# Reading a Nanobody Interface on Cystatin-B, One Substitution at a Time

The target is cystatin-B, a small protein known for inhibiting cysteine proteases of the cathepsin family. The binder is a nanobody, a single antibody domain that reaches its target mainly through three loops, CDR1, CDR2 and CDR3.

Target sequence, cystatin-B: MSDVICGGWSKTKKADEQTQKICENVKNQVEKEPQKNYAEFHAVEYRSQVVAGINYLIKVHVGGTNYLHLMVLHELPCNAGQEVVTGVQEHHHKDDPLVPF

Starting nanobody sequence: QVQLQESGGGLVQPGGSLRLSCIASGRTSSIFLVGWFRQVPGKERTFVSGIEWNSGTTYYVNSVKGRFTISRDRAKNTVYLQMNSLKPEDTAVYYCAANDVSTVRYYWGQGTQVTVSS

Modelled complex:
């Protein structure tokens, strides 16, 4: 059961090298506000949504018991075509479910 | 550095079927999603269906769900769109597209025409 209607969110899936690459691409954006430096920045899980581009919701381990939930949009070329962090939730735990925000 | 080549378009009668293929070549290791868009003259390209390369998660717009089936063969670097129960409103140029998470780009094929008419 992997079919998703456009505009809906996929189920939570294990992160892979591509998810990690997305995280590395946007790490500087995440660190600028609130001005952080994460020594660890490991993608753990993700959900994805097809809209006017691809929206990623990613669980990122940043050390110890601390996890972030990141919202990242990869816009279509007609909308600049870049990856933009659209939201960051701090202070999550390992087993907190990924919930769109 | 990803090149996409579509094939399989053509002229069919309403209710007919076509199978589109999209062969990816070049550096394909960073592709997250491969999908099909379609365009009618004078309008923007609109999403039709897509598949996540690694997970196999499939996406459909509501108007094609149940009629179109997307699949992939990773060994052949190919994505297929099986289009059944075709309607005149499915007439469009169909483009294969892939997003690459390493280059942060969308790559597009040249398009293949699908025409549904009596």
């Amino acid at each position: 059961m992997s079919d998703v209607i456009c505009g809906g969110w996929s189920k939570t899936k294990k992160a892979d090298e591509q998810t990690q690459k997305i995280c590395e691409n946007v790490k500087n954006q995440v660190e600028k506000e609130p001005q952080k430096n994460y020594a660890e920045f490991h993608a753990v899980e993700y959900r994805s949504q097809v809209v006017a581009g691809i929206n990623y919701l990613i669980k990122v381990h940043v050390g110890g018991t601390n996890y972030l939930h990141l919202m990242v949009l990869h816009e279509l070329p007609c909308n600049a075509g870049q990856e933009v962090v659209t939201g960051v939730q701090e202070h999550h735990h390992k087993d907190d479910p990924l919930v769109p925000f | 550095q990803v090149q996409l080549q579509e094939s399989g378009g053509g002229l069919v009668q309403p209710g007919g079927s076509l199978r589109l293929s999209c062969i990816a070549s070049g550096r394909t290791s960073s592709i997250f999603l491969v999908g099909w868009f379609r365009q009618v003259p004078g309008k923007e390209r609109t999403f039709v269906s897509g598949i996540e390369w690694n997970s196999g998660t499939t996406y459909y717009v509501n108007s094609v769900k149940g009629r179109f089936t997307i699949s992939r063969d990773r060994a052949k670097n190919t994505v297929y769109l099986q289009m059944n129960s075709l309607k005149p409103e499915d007439t469009a140029v169909y483009y294969c597209a892939a997003n690459d998470v390493s280059t942060v780009r969308y790559y597009w094929g040249q398009g293949t025409q699908v025409t549904v008419s009596s």

Residues are numbered sequentially along each chain as shown, not by an antibody numbering scheme. All the structures and binding outcomes here are computed predictions; none has been measured in a laboratory.

In the starting model, the three loops share the work. In CDR1, the backbones of Ser29 and Ile31 hydrogen-bond to target Gln18, while Phe32 packs against target Tyr46, Ser48, Ile54 and Tyr56. In CDR2, Glu52 forms a salt bridge with target Lys13, and Tyr59 packs on target Val4 and Val50 and hydrogen-bonds to Ser48. In CDR3, Val101 sits against the target helix that carries Gln18, Lys21 and Ile22, and Tyr106 lies over the stretch from His74 to Pro77. Framework residues join in too: Phe47, for example, packs on target Cys6 and Val50.

Each candidate below changes one or two residues of the parent sequence, meaning the best design so far. A candidate predicted to bind better becomes the new parent; otherwise the parent stays as it is. Try answering each question before reading on.

## V101I

Val101 in CDR3 packs on target Gln18, Lys21 and Ile22, and its backbone hydrogen-bonds to Asn25. Isoleucine is also greasy, but slightly larger. If the binder carried V101I, would its binding to the target get stronger?

Prediction: No, it would weaken instead. Ile101 keeps every one of valine's contacts in the model, though Phe32 no longer packs on target Ser48. The contacts at position 101 don't explain the loss; the extra bulk may fit less comfortably there. The starting design remains the parent sequence.

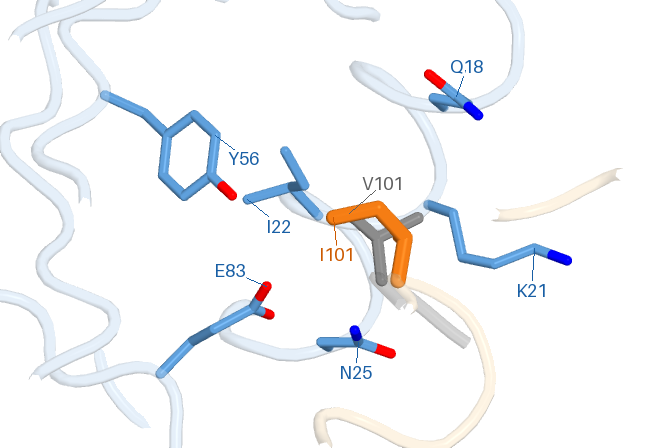
Close-up of V101I, with the old side chain in gray, the new one in orange, and target residues including Gln18, Lys21, Ile22 and Asn25 in blue. These views use one predicted model apiece and draw its polar contacts as dashes; the text follows the consensus of the predictions, so the two can differ.

## T57Q

Thr57 in CDR2 hydrogen-bonds to target Lys13. Glutamine is polar as well, but longer. How would you characterise the impact of T57Q on the bound state?

Prediction: The bound state is stabilised, by a plain margin. Gln57 gives up the bond to Lys13, but it packs on target Met1 and Ser10, and its side chain hydrogen-bonds to the backbone of Ser2. The likely reason is reach: a longer polar side chain can touch more of this part of the target. T57Q is carried forward into the parent sequence.

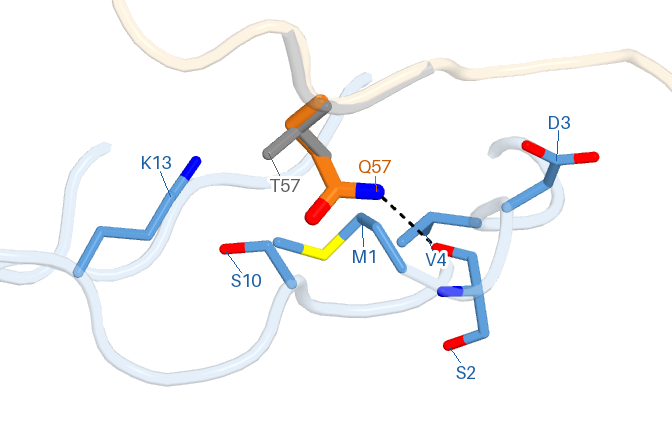
Close-up of T57Q beside target residues Met1, Ser2, Asp3, Val4, Ser10 and Lys13.

## S55R

Ser55, also in CDR2, makes only slight contact with target Lys13 and Tyr46. Arginine would put a long, positively charged side chain there. Any binding penalty from S55R?

Prediction: Yes, a large penalty. The model no longer settles on a trustworthy placement for the binder, so no new contacts can be read. A plausible cause is charge, since arginine and the nearby Lys13 are both positive and would tend to repel. The parent sequence is unchanged.

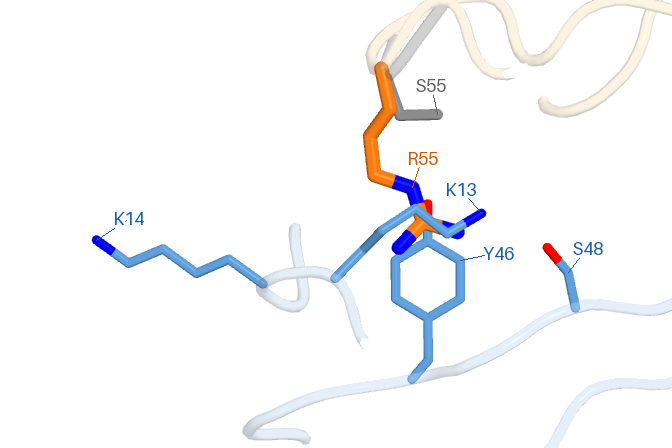
Close-up of S55R, laid onto the earlier design's pose, with target residues Lys13, Lys14, Tyr46 and Ser48.

## F32I and N54Q

This candidate carries two substitutions. Phe32 in CDR1 packs on target Tyr46, Ser48, Ile54 and Tyr56, and isoleucine would replace its aromatic ring with a smaller aliphatic group. Asn54 in CDR2 hydrogen-bonds to target Asp16 and Gln18, and glutamine would keep its chemistry on a longer chain. Do F32I and N54Q together compromise recognition of the target?

Prediction: Yes, recognition is severely compromised. The predicted complex loses its definition, leaving no reliable contacts for either new residue. Losing the aromatic ring beside two target tyrosines could well contribute, but the two changes are never separated, so neither can be blamed alone. The parent sequence stays.

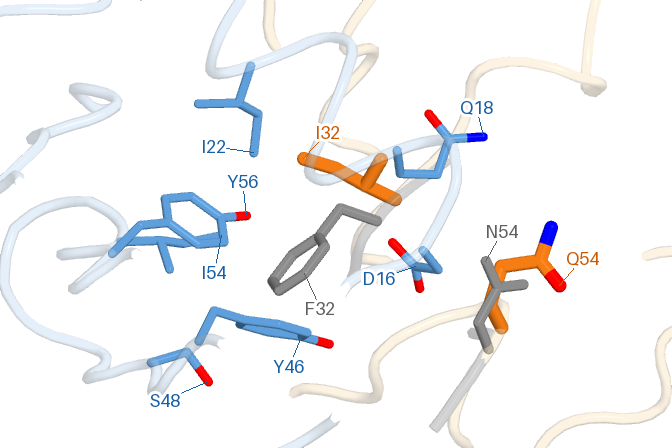
Close-up of F32I and N54Q with target residues Asp16, Gln18, Ile22, Tyr46, Ser48, Ile54 and Tyr56.

## V101H and Y106F

Both substitutions are in CDR3. Val101 still packs on target Gln18, Lys21 and Ile22, with its backbone bonded to Asn25. Tyr106 packs on His74 and Leu76, and its side chain hydrogen-bonds to the backbone of His74. Histidine brings a polar ring to the first position; phenylalanine removes only the hydroxyl from the second. Up, down, or flat: binding after V101H and Y106F?

Prediction: Down, and by a lot. Again the model offers no dependable arrangement of the complex. Phenylalanine cannot make tyrosine's hydroxyl hydrogen bond, but histidine changes at the same time, so this candidate doesn't show which substitution matters more. The parent sequence is kept.

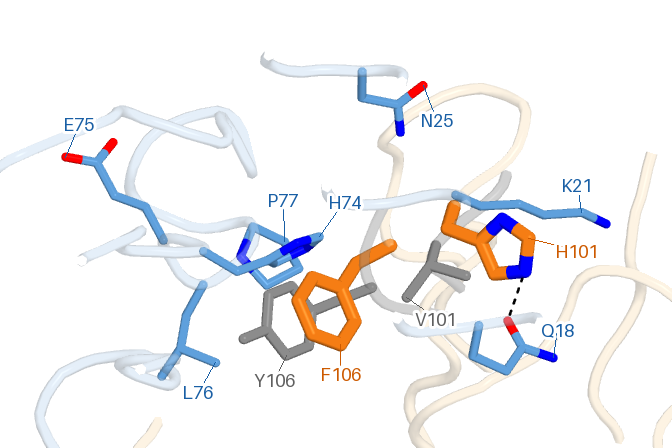
Close-up of V101H and Y106F with target residues Gln18, Lys21, Asn25, His74, Glu75, Leu76 and Pro77.

## N54W and S55A

Two neighbours in CDR2 change together. Asn54 hydrogen-bonds to target Asp16 and Gln18, while Ser55 lies loosely near Lys13 and Tyr46. The candidate has a large aromatic residue at the first position and a small, nonpolar one at the second. If the binder carried N54W and S55A, would its binding to the target get stronger?

Prediction: Yes, it would get stronger, by a plain margin. Trp54 loses both hydrogen bonds but packs on target Gln18, and Ala55 still makes only light contact, now with Met1 as well as Lys13 and Tyr46. The tryptophan's broad surface may make up for the lost bonds, though the pair was tested only as a pair. Both substitutions join T57Q in the parent sequence.

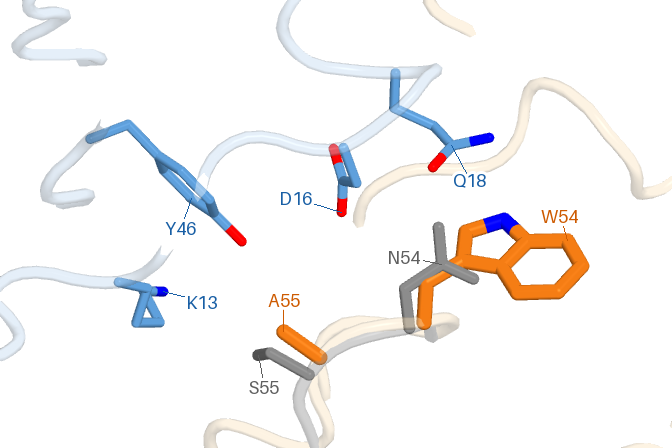
Close-up of N54W and S55A with target residues Lys13, Asp16, Gln18 and Tyr46.

## V101H

Here histidine returns to position 101 by itself, in the updated parent sequence. Val101 has the same contacts as before: packing on target Gln18, Lys21 and Ile22, plus the backbone bond to Asn25. How would you characterise the impact of V101H on the bound state?

Prediction: The bound state is strongly destabilised. No believable pose emerges, so there are no new contacts to interpret. The substitution is harmful on its own in this model, perhaps because a bulkier, polar ring suits this spot less than a compact, greasy side chain. The parent sequence does not change.

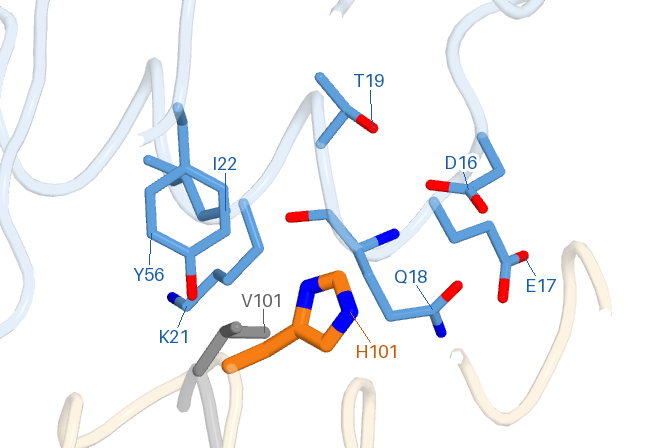
Close-up of V101H, laid onto the earlier design's pose, with target residues including Gln18, Lys21, Ile22 and Tyr56.

## S30F

Ser30 in CDR1 only grazes target Gln18. Phenylalanine would put a large aromatic ring beside the target helix. Any binding penalty from S30F?

Prediction: None; it's a bonus, and a plain one. Phe30 packs on target Glu17, Gln18 and Lys21, where serine had almost nothing. The likely reason is added contact area, with the ring resting against the carbon-rich parts of these side chains. S30F is carried forward, so the parent sequence now holds S30F, N54W, S55A and T57Q.

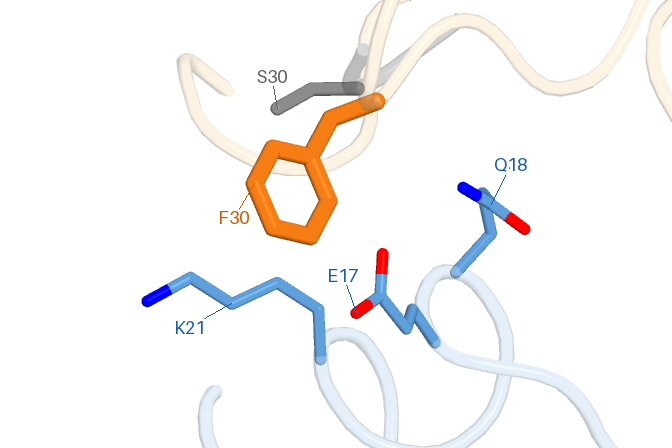
Close-up of S30F with target residues Glu17, Gln18 and Lys21.

## F30L and T58I

Phe30 packs on target Glu17, Gln18 and Lys21; leucine is greasy but not aromatic. Thr58 in CDR2 hydrogen-bonds to target Asp3, and its backbone pairs with that of Val4; isoleucine has no side-chain hydroxyl. Does the combination of F30L and T58I compromise recognition of the target?

Prediction: Yes, recognition is compromised, by a plain margin. Leu30 keeps contact with all three helix residues. Ile58 keeps the backbone pairing but only packs on Asp3, and Gln57 no longer packs on Val4. Trading a hydrogen bond for a greasy contact against a charged residue may hurt, but the pairing leaves the cause open. The parent sequence stays.

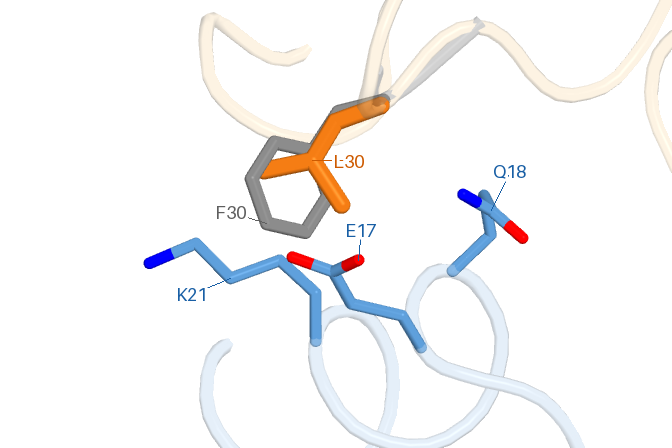
Close-up of F30L with target residues Glu17, Gln18 and Lys21.

## L33F and R105K

Leu33 in CDR1 packs on target Ile54, and phenylalanine is larger. Arg105 in CDR3 makes only faint contact with target His74, and lysine keeps its positive charge. Up, down, or flat: binding after L33F and R105K?

Prediction: Down, by a large margin. Phe33 actually gains packing on Val50 while keeping Ile54, and Lys105 touches His74 as lightly as arginine did. Elsewhere, however, Phe30 loses Gln18, Phe32 loses Ser48, and Asn99 loses its packing on Ile54. The larger ring may disturb its surroundings, but the two substitutions are not separated. The parent sequence remains.

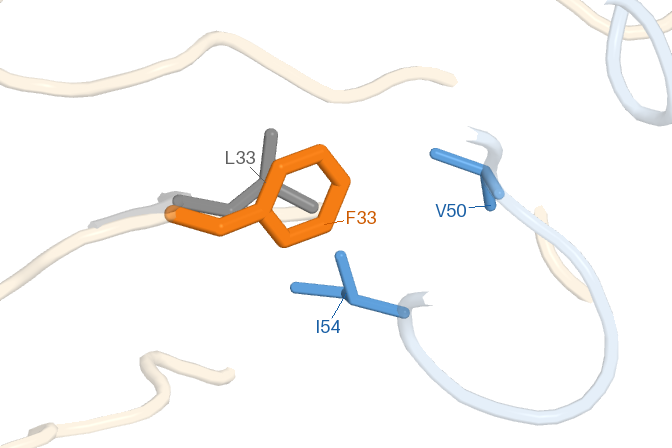
Close-up of L33F with target residues Val50 and Ile54.

## Y106M

Tyr106 packs on target His74 and Leu76, and its side chain hydrogen-bonds to the backbone of His74. Methionine is flexible and greasy, with no hydroxyl. If the binder carried Y106M, would its binding to the target get stronger?

Prediction: No, it would weaken instead, by a plain margin. Met106 packs on Leu76 alone. Ser102 picks up a contact with target Lys21, while Phe30 loses its packing on Gln18. Losing both the hydrogen bond and the aromatic ring is the likely reason. The parent sequence is kept.

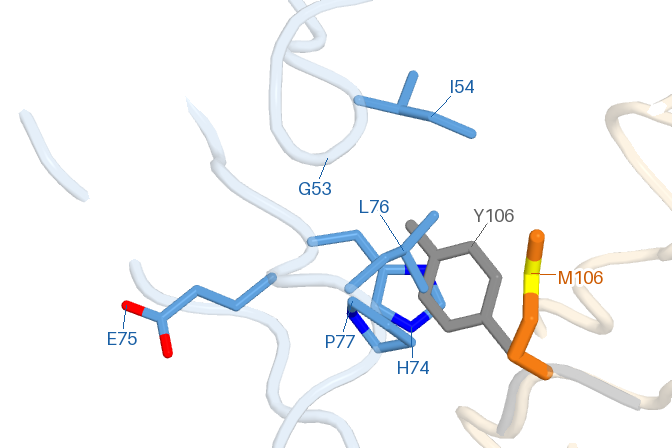
Close-up of Y106M with target residues Gly53, Ile54, His74, Glu75, Leu76 and Pro77.

## Y106L

The same tyrosine, with the same contacts to target His74 and Leu76, now gives way to leucine, which is shorter and also lacks a hydroxyl. How would you characterise the impact of Y106L on the bound state?

Prediction: The bound state is destabilised, again by a plain margin. Leu106 packs on Leu76 and Pro77 but has no bond to His74. Phe37 also loses Leu76, and Asn99 its packing on Ile54. As with methionine, greasy contact alone does not seem to replace what tyrosine offers. The parent sequence stands.

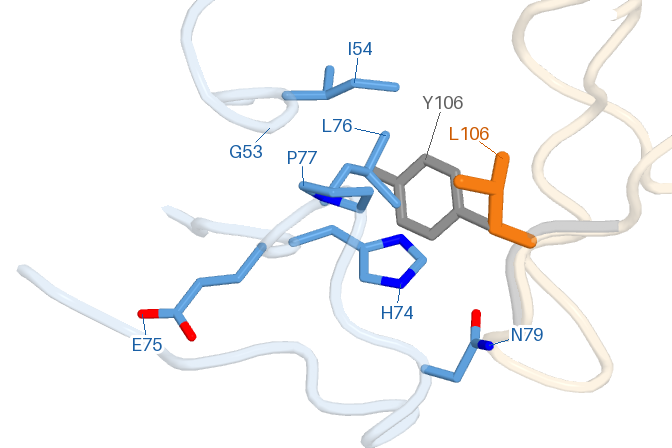
Close-up of Y106L with target residues including Ile54, His74, Glu75, Leu76 and Pro77.

## N99L

Asn99 in CDR3 packs on target Ile54 and hydrogen-bonds to Tyr56 and His74. Leucine is similar in size but cannot hydrogen-bond through its side chain. Any binding penalty from N99L?

Prediction: Yes, a large penalty. The model fails to place the complex convincingly, so leucine's contacts are unknown. The probable reason is that two polar partners on the target are left without asparagine's hydrogen bonds. The parent sequence is unchanged.

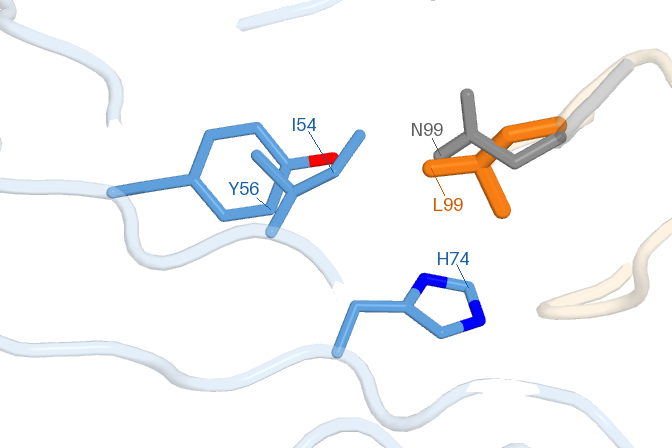
Close-up of N99L with target residues Ile54, Tyr56 and His74.

## F30I

Phe30 packs on target Glu17, Gln18 and Lys21. Isoleucine is greasy too, but smaller and not aromatic. Does F30I compromise recognition of the target?

Prediction: Yes, recognition is severely compromised. The binding arrangement becomes too uncertain to list contacts. A smaller side chain without a ring probably covers the helix less well, although that alone hardly accounts for so large a drop. The parent sequence stays.

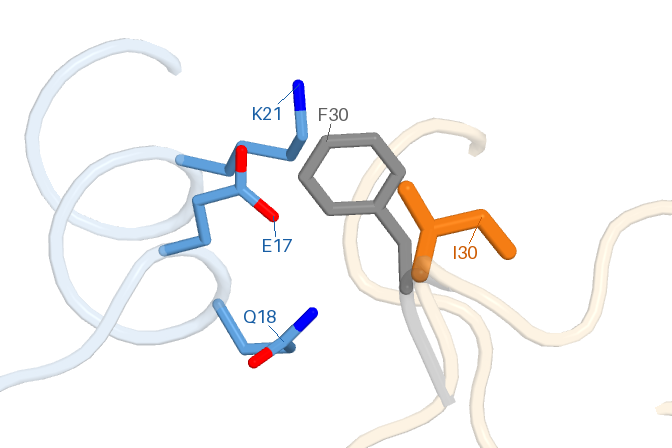
Close-up of F30I with target residues Glu17, Gln18 and Lys21.

## Y59Q

Tyr59 in CDR2 packs on target Val4 and Val50 and hydrogen-bonds to Ser48. Glutamine can hydrogen-bond but has no aromatic ring. Up, down, or flat: binding after Y59Q?

Prediction: Down, by a large margin. Gln59 still packs on Val50 and bonds to its backbone, but it loses Val4 and Ser48. Nearby, Gln57 loses its packing on Met1 and its bond to Ser2. New contacts by Val61 and Tyr106 don't make up for this. The likely reason is that a polar chain is a poor substitute for an aromatic ring between two valines. The parent sequence is kept.

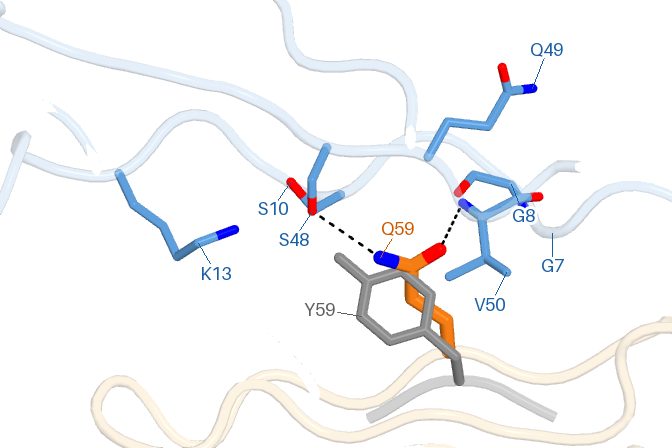
Close-up of Y59Q with target residues including Ser10, Lys13, Ser48, Gln49 and Val50.

## V101A and Y106F

Two CDR3 positions change together once more. Val101 packs on target Gln18, Lys21 and Ile22, with its backbone bonded to Asn25; alanine is smaller. Tyr106 packs on His74 and Leu76 and bonds to the backbone of His74; phenylalanine keeps the ring without the hydroxyl. If the binder carried V101A and Y106F, would its binding to the target get stronger?

Prediction: No, it would weaken instead, and greatly. Ala101 keeps all of valine's listed contacts. Phe106 packs on Ile54, His74 and Leu76 but loses the hydrogen bond. That loss is a reasonable suspect, yet alanine's smaller bulk may matter too, and the pair cannot tell them apart. The parent sequence stands.

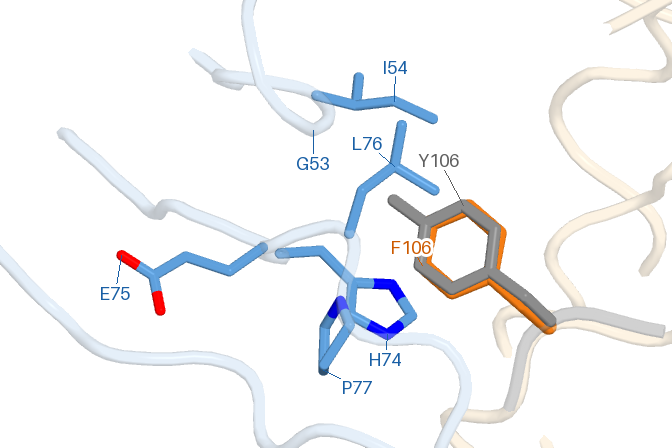
Close-up of Y106F with target residues Gly53, Ile54, His74, Glu75, Leu76 and Pro77.

## The final design

The best design overall carries S30F, N54W, S55A and T57Q, and is predicted to bind far better than the starting nanobody.

Final nanobody sequence: QVQLQESGGGLVQPGGSLRLSCIASGRTSFIFLVGWFRQVPGKERTFVSGIEWWAGQTYYVNSVKGRFTISRDRAKNTVYLQMNSLKPEDTAVYYCAANDVSTVRYYWGQGTQVTVSS

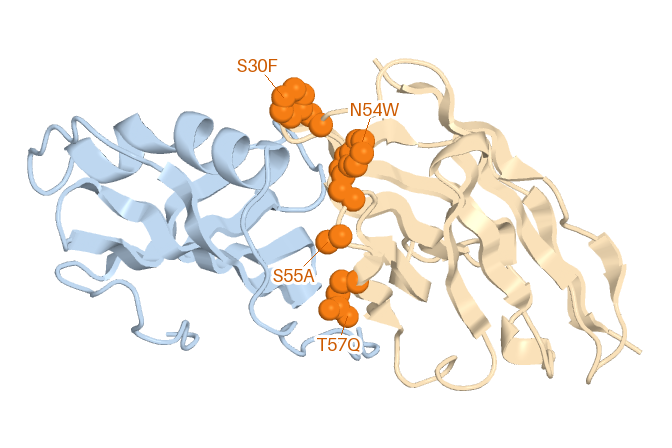
The whole final complex, with the target in pale blue, the binder in pale orange, and the side chains that differ from the start shown as orange spheres.

## What this target wants from a binder

Against the target helix around Gln18 and Lys21, the predictions favor a broad aromatic residue at position 30: phenylalanine beats serine, and isoleucine fares far worse. Leucine also falls short, though only alongside T58I. Position 101 favors valine: isoleucine and histidine are each predicted to weaken binding, and alanine was tried only together with Y106F.

Near the target's first residues and Lys13, the predictions favor a long polar side chain at 57 and an aromatic one at 59. At 54 and 55, tryptophan and alanine are favored as a pair, with their separate shares unknown. Arginine at 55, close to Lys13, is best avoided. Glu52's salt bridge with Lys13 looks worth keeping, but no candidate tests it.

Over the target strands and the His74 to Pro77 stretch, the predictions favor asparagine at 99, where hydrogen bonds reach Tyr56 and His74, and tyrosine at 106, which combines a ring with a hydrogen bond. Purely greasy replacements do worse at both. The evidence on Phe32, Leu33 and Arg105 comes only from paired substitutions, so the cautious course is to leave them alone.

The broader lesson is that keeping the listed contacts is not enough. Ile101 keeps all of valine's and is still predicted to bind less well, so size and fit deserve as much attention as the contacts themselves.